The target is a KfrA N-terminal DNA-binding domain-containing protein from Alcaligenaceae, or one domain of it: MNPSMNRQQRRMLEKQQARVRATRRPDSPARLPMLIKAQQTLAPLEAIIDQIERDGTITTDARGTPIFHCVADGEWYASAPAISGMADFFDMWATRHGSPFKAAALRQLANRLDVGMPIDGPLMAALQAEIPTLRRIGAGLTQADASDLLRQTQILAELDAARATGA

The starting design is an 82-residue minibinder: SWNLTEEQQKEMIFNVAMQVFIHYHSVKGLIRKAGAGDEKIEALHDRVVELLEEEEIDFEALYETAQALLKQAKKIAKKYVQ

Predicted structure:
Amino acid sequence: MNPSMNRQQRRMLEKQQARVRATRRPDSPARLPMLIKAQQTLAPLEAIIDQIERDGTITTDARGTPIFHCVADGEWYASAPAISGMADFFDMWATRHGSPFKAAALRQLANRLDVGMPIDGPLMAALQAEIPTLRRIGAGLTQADASDLLRQTQILAELDAARATGA
Amino acid sequence: SWNLTEEQQKEMIFNVAMQVFIHYHSVKGLIRKAGAGDEKIEALHDRVVELLEEEEIDFEALYETAQALLKQAKKIAKKYVQ
């Protein structure tokens, strides 16, 4: 038993495990890049949920900013912007389809991560309840949905720029 | 061309759409605050959209273009986040 395993030892073990990945031609699900696997699309959410369920903690950088580890590229990313972007994606999908769906649990998670508030049991339950809908939306996403949502990102960026300068 | 199943094609479309969406919007804000522009990420984003609009998607080109966009977004983020 190694009950005194510190945070640095755990990070080294996690890095060791993450380095075991295939560098093969992309011609099977196990060998395809992370961009192709649907479960990797929700990786920021899954990484945070898994850690909270396992350890009751979130990882932060030296400045206290929440971060998550992306296994596919070995990089650490800011958690709040990634979750906020996921919420925006699904909310825009819902708006375009006239769906009453809102990514409310994702949005609440992003907000709490951004301001350093605790992520409690009710939010965790809400996130788990929301995931099947997020996966269903992703599984049904069409080529036209994808291109339209990406074009909307450009339009929104230009509108935000115009609002900032025209105020 | 890759021998992707129909399911793998759908997964790639979703993954590319989500990842490009998140990273592009995020770095546009950073570039904007810095008073700058990045012609390369704009061209990559346009190319991703064009590939997704084809009657039949060239999935290798889509993957390569999306990967290049994410790499450029990481470069922009490292340059302007401080």

The binder's first helix lies across a largely hydrophobic target surface that includes Thr41, Met86, Phe89 and Phe90. Its second follows a target helix bearing Gln143, Leu150 and Gln154. All structures and changes in binding here come from computation, not experiment.

Do W2F and R32F do anything to binding at all? Yes, they are predicted to weaken it greatly. In the first helix, Phe32 keeps the arginine's contact with target Ala161 and adds Ala157, while binder Phe2 only grazes target Leu32. The binder shifts, and its Asn15 leaves target Leu35. Neither replacement can be blamed alone, and the starting design remains the running best.

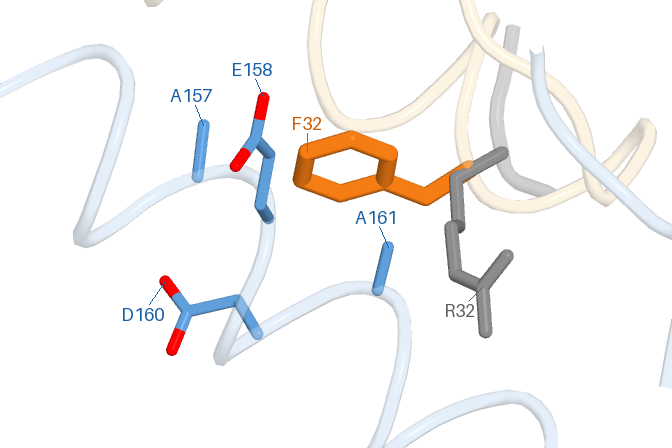
R32F beside target Ala157 and Ala161, with the old side chain gray, the new one orange and the target's residues blue. Dashes in these pictures mark polar contacts in a single prediction; the text goes by what most predictions agree on, which may be fewer bonds.

Is binding enhanced by the E53R, I57R variant? No, the prediction is essentially unaltered. In the second helix, Glu53 forms a salt bridge with target Arg151. Arg53 pairs with target Asp148 instead but sits near Arg151's like charge, so the effects may cancel. Binder position 57 touches target Gln143 either way.

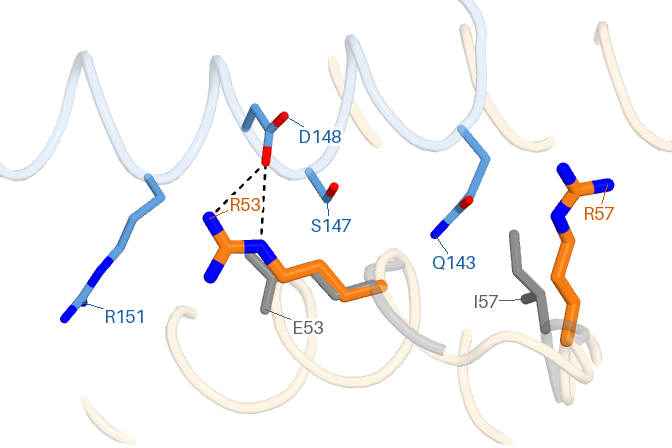
E53R and I57R among target Gln143, Asp148 and Arg151.

Should we expect the L4W, E11D, I57L variant to keep, gain or lose binding? It is likely to keep it. The binder's Trp4 rests against target Leu32, which leucine only brushes, but its shorter Asp11 no longer reaches target Ala38. Binder Leu57 preserves the contact with target Gln143. Neutral variants like this are not carried forward.

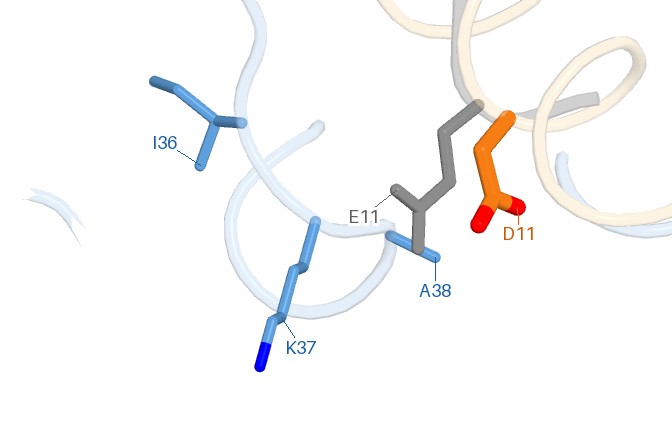
E11D near target Ile36, Lys37 and Ala38.

Is the K28W, E53Q variant one you would regret ordering? Probably, since predicted binding gets far worse. Binder Trp28 meets target Ala157 just as lysine does, while the uncharged Gln53 gives up target Ser147 and the Arg151 salt bridge. The pose shifts, and binder Phe14 loses target Thr41. The missing bridge may contribute, though so may the added bulk.

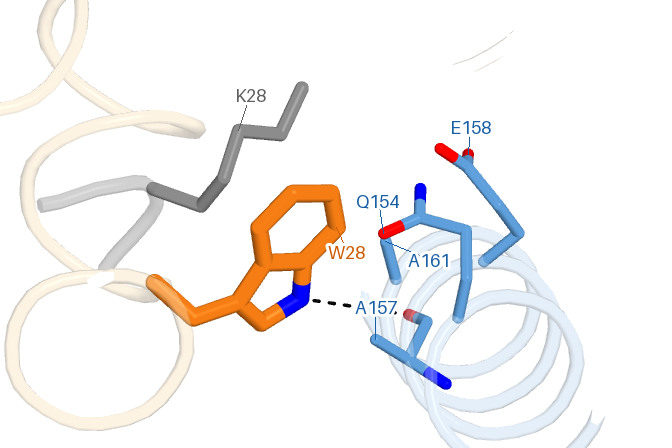
K28W beside target Ala157 and Glu158, with the old binder laid onto the new pose.

What is the net effect of I22F and K74G? Essentially none is computed. In the first helix, Phe22 keeps target Met86, leaves Gly85 and reaches Pro44, Leu45, Phe68 and Ala82. Nearby, binder Phe14 and Met18 lose hydrophobic contacts, perhaps offsetting this. In the third helix, Gly74 trades contact with target Glu75 for a backbone hydrogen bond to Tyr77.

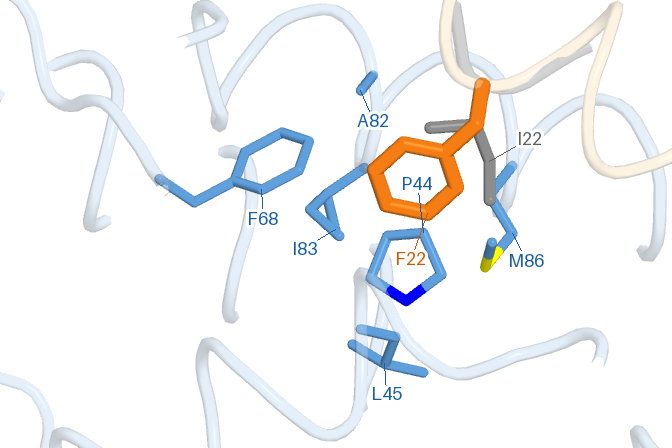
I22F among target Pro44, Leu45, Phe68 and Met86.

Does the H45Y, L52F variant weaken or strengthen the association? It is predicted to strengthen it, and becomes the running best. Both positions lie in the second helix. Tyr45 still leans on target Leu150 and Gln154, but its hydrogen bond moves from Gln154 to the Leu150 backbone. Binder Phe52 retains leucine's contacts and adds target Leu150. Covering that leucine with aromatic rings plausibly helps, though the credit cannot be divided.

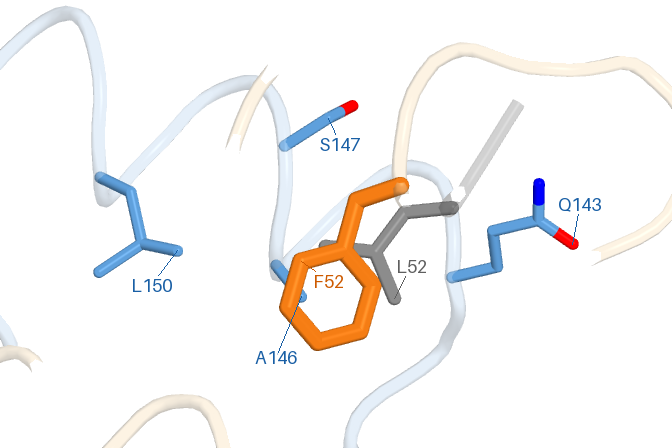
L52F beside target Gln143, Ala146, Ser147 and Leu150.

Do F14S and E54K make any difference to binding? Yes, modelled binding strengthens, and both join the running best. Binder Phe14 touches target Thr41 and Gly138, whereas the small Ser14 sits by Ala139 and Leu141. Binder Met18 now reaches that leucine too. Loop position 54 bonds to target Gln143 through its backbone with either side chain. These contacts do not clearly explain the gain.

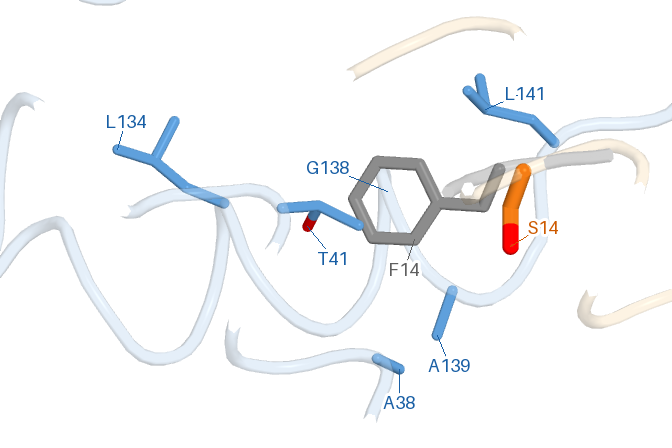
F14S among target Thr41, Gly138, Ala139 and Leu141.

Does the S14T, F52R, V81Y variant enhance binding? No, predicted binding is greatly diminished. Binder Thr14 only skims the surface, and Arg52 gives up the ring's contacts with target Ala146 and Leu150. Near the binder's end, Tyr81 adds a hydrogen bond to the backbone of target Trp76. The pose shifts. Putting a charge by a nonpolar patch is a plausible, unisolated cause.

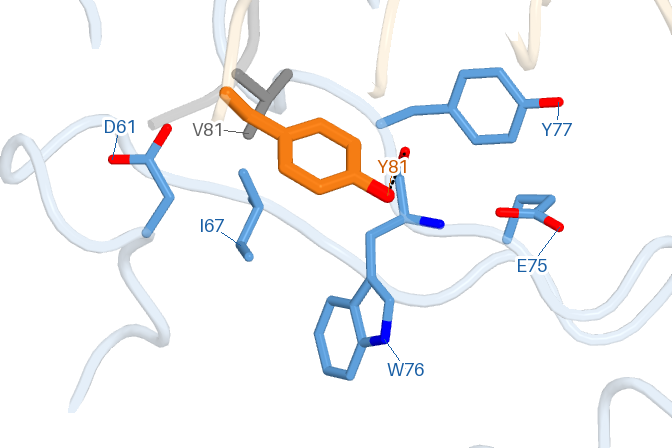
V81Y near target Ile67 and Trp76, with the old binder laid onto the new pose.

Is the I13L, K28S, K54R variant expected to keep, gain or lose binding? It is likely to keep it. In the first helix, Leu13 adds target Leu141 and Thr142 to its Gln143 contact, while Ser28 forfeits lysine's salt bridge to target Glu158, possibly an even trade. Binder Arg54 maintains the backbone bond to target Gln143.

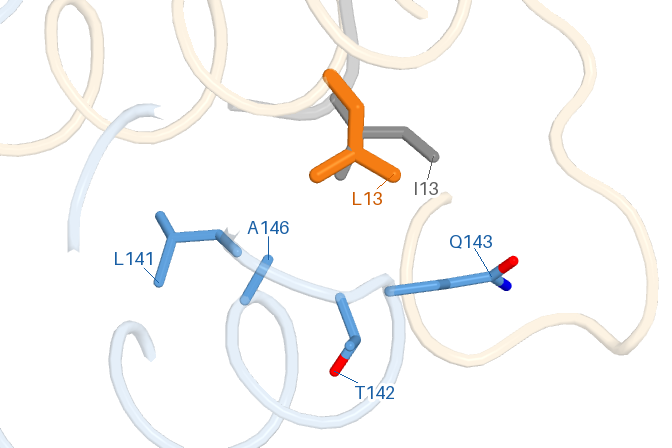
I13L beside target Leu141, Thr142 and Gln143.

Would you regret ordering R32F with Y63F? Not really, as predicted binding is about unchanged. Binder Phe32 loses arginine's hydrogen bond to the backbone of target Ala157 but lies against Ala161 and Ala164. In the third helix, Phe63 keeps target Leu32 and exchanges Pro33 for Leu35. R32F is thus tolerable here, so its earlier result may reflect W2F or the different background.

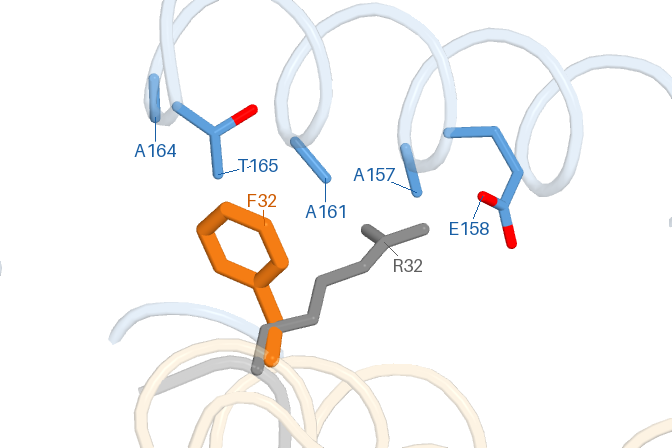
R32F near target Ala157, Ala161 and Ala164.

What is the net effect of giving the running best E50G and Q67N? The prediction shows essentially none. Binder Glu50 only grazes target Arg151, and glycine has no lasting contact. Binder Asn67 brushes target Leu35, where glutamine has no steady partner. Both positions seem peripheral.

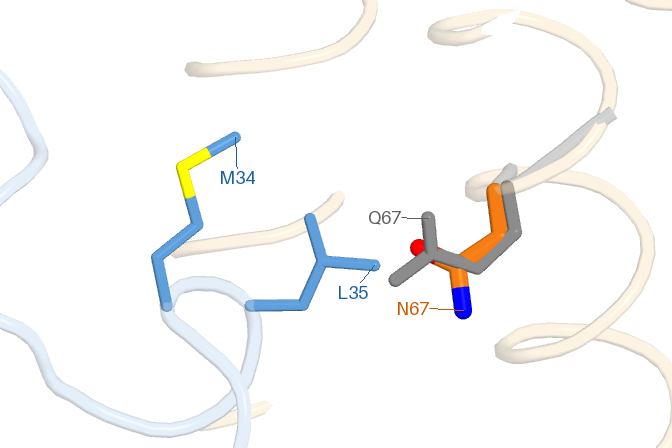
Q67N near target Met34 and Leu35.

Do Q19D and Q82R weaken or strengthen the association? They are computed to do neither. Binder Asp19 loses glutamine's hydrogen bond to the backbone of target Gln40. The terminal Arg82 keeps a backbone bond to target Asp61, but brings a like charge to Arg63 in place of a hydrogen bond. Both changes look unfavorable, suggesting that these bonds carry little weight.

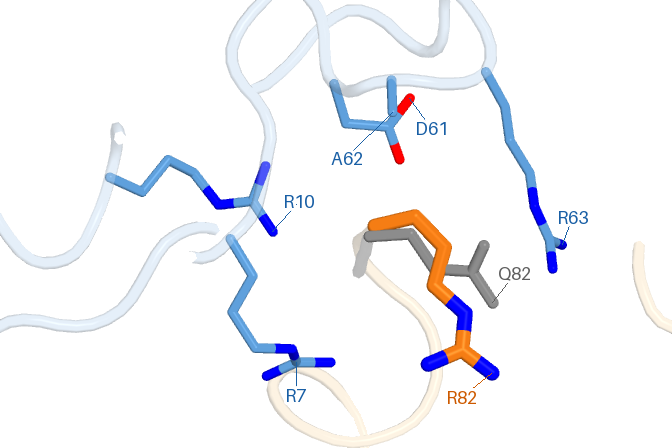
Q82R beside target Asp61 and Arg63.

Do G29I and Q67L do anything to binding? Not really, the prediction is neutral. Binder Ile29 meets target Ser84 and binder Leu67 meets target Leu35, where the old residues make little or no contact. Meanwhile binder Phe21 slips off target Gly85 and Met86, so gains at the rim may be paid for at the center.

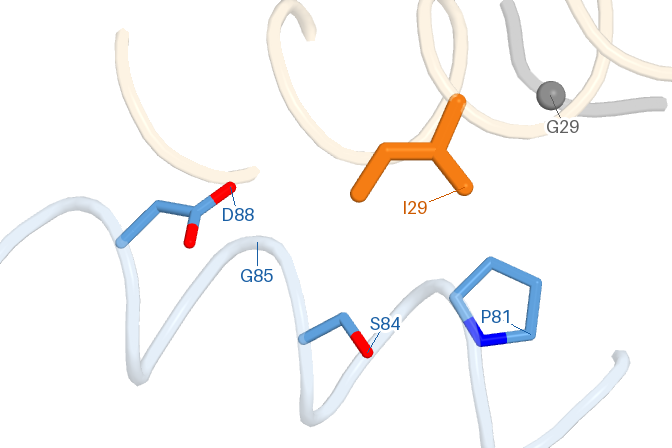
G29I among target Pro81, Ser84, Gly85 and Asp88.

Is binding enhanced by S14L with Y45E? No, modelled binding falls steeply. Binder Leu14 has no steady contact where serine touches target Ala139 and Leu141. Binder Glu45 abandons target Leu150 and Gln154 and, in a shifted pose, forms a salt bridge with Arg7. Losing the ring over Leu150 may again be costly, although position 14 changes here too.

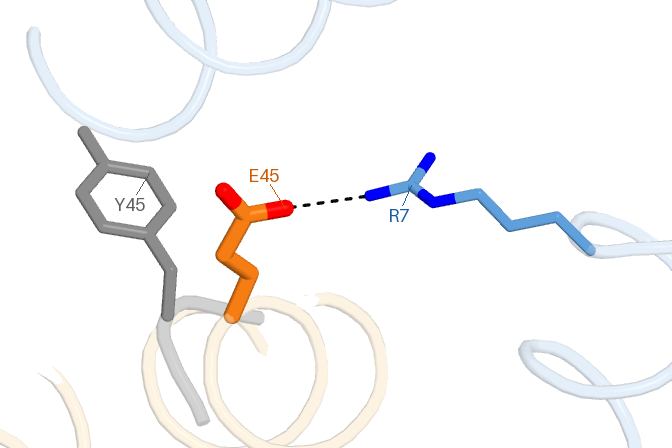
Y45E with target Arg7, the old binder laid onto the new pose.

Should the H25K, S26A variant keep, gain or lose binding? It is predicted to lose binding. In the first helix, Lys25 keeps target Thr153 and gains a salt bridge with Asp88. Binder Ala26 touches target Pro81, but lacks serine's contact with Tyr77 and its hydrogen bond to the Ala78 backbone. The pose shifts, and the new bridge apparently fails to compensate.

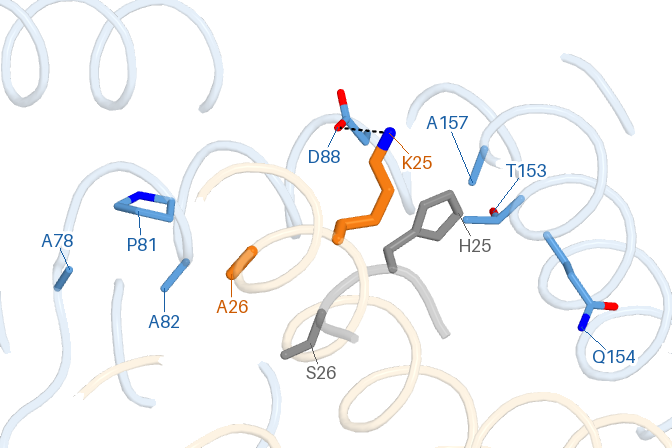
H25K and S26A among target Ala78, Pro81, Asp88 and Thr153.

Is the S14W, N15H, F21L variant one you would regret ordering? No, it improves predicted binding and becomes the running best. Binder Trp14 leaves serine's partners to span target Ala38, Thr41, Leu42, Phe90 and Gly138, a mostly nonpolar patch that should suit its broad ring. Binder His15 rests on target Lys37 and hydrogen-bonds to Thr41, where asparagine makes only glancing contact. Binder Leu21 keeps all of phenylalanine's partners. The new contacts suggest positions 14 and 15 as the source, but no replacement is tested alone.

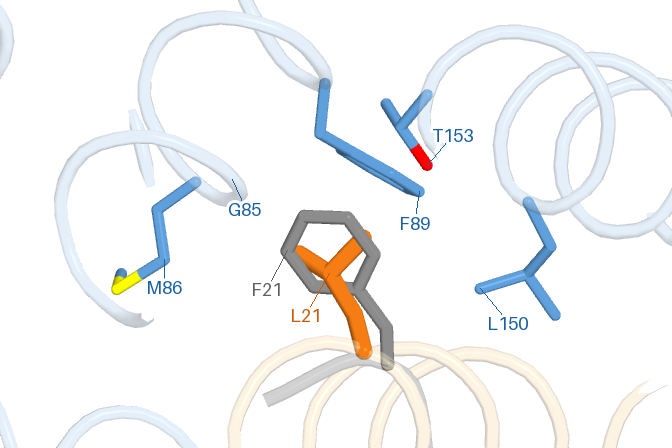
F21L among target Gly85, Met86, Phe89, Leu150 and Thr153.

The best design overall carries F14W, N15H, F21L, H45Y, L52F and E54K, has a confidently modelled interface, and is predicted to bind far better than the start: SWNLTEEQQKEMIWHVAMQVLIHYHSVKGLIRKAGAGDEKIEALYDRVVELFEKEEIDFEALYETAQALLKQAKKIAKKYVQ

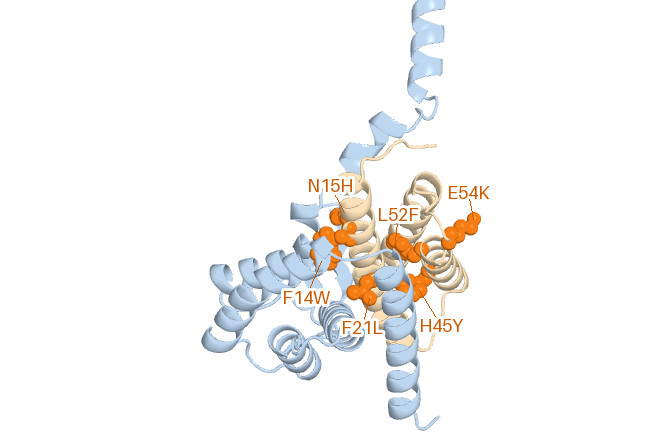
The whole final complex, with the target pale blue, the binder pale orange and side chains that differ from the start as orange spheres.

For this target, the predictions favor a hydrophobic face on the binder's first helix. Trp14, Met18, Leu21 and Ile22 cover the target around Thr41, Met86, Phe89 and Phe90, flanked by hydrogen bonds from binder His15 and Ser26. Position 14 follows no simple size rule: serine and tryptophan appear in gains, threonine and leucine in large losses, always alongside other replacements. On the second helix, the predictions favor aromatic Tyr45 and Phe52 over target Leu150, while loop position 54 bonds through its backbone with either charge.

They argue against charged residues at binder positions 45 and 52, and for caution in altering His25 and Ser26 together or pairing a bulky residue at 28 with an uncharged one at 53. Extra contacts at the rim bring little predicted benefit, and every predicted loss comes with a shifted pose, so a new salt bridge seems a poor trade for disturbing how the helices sit.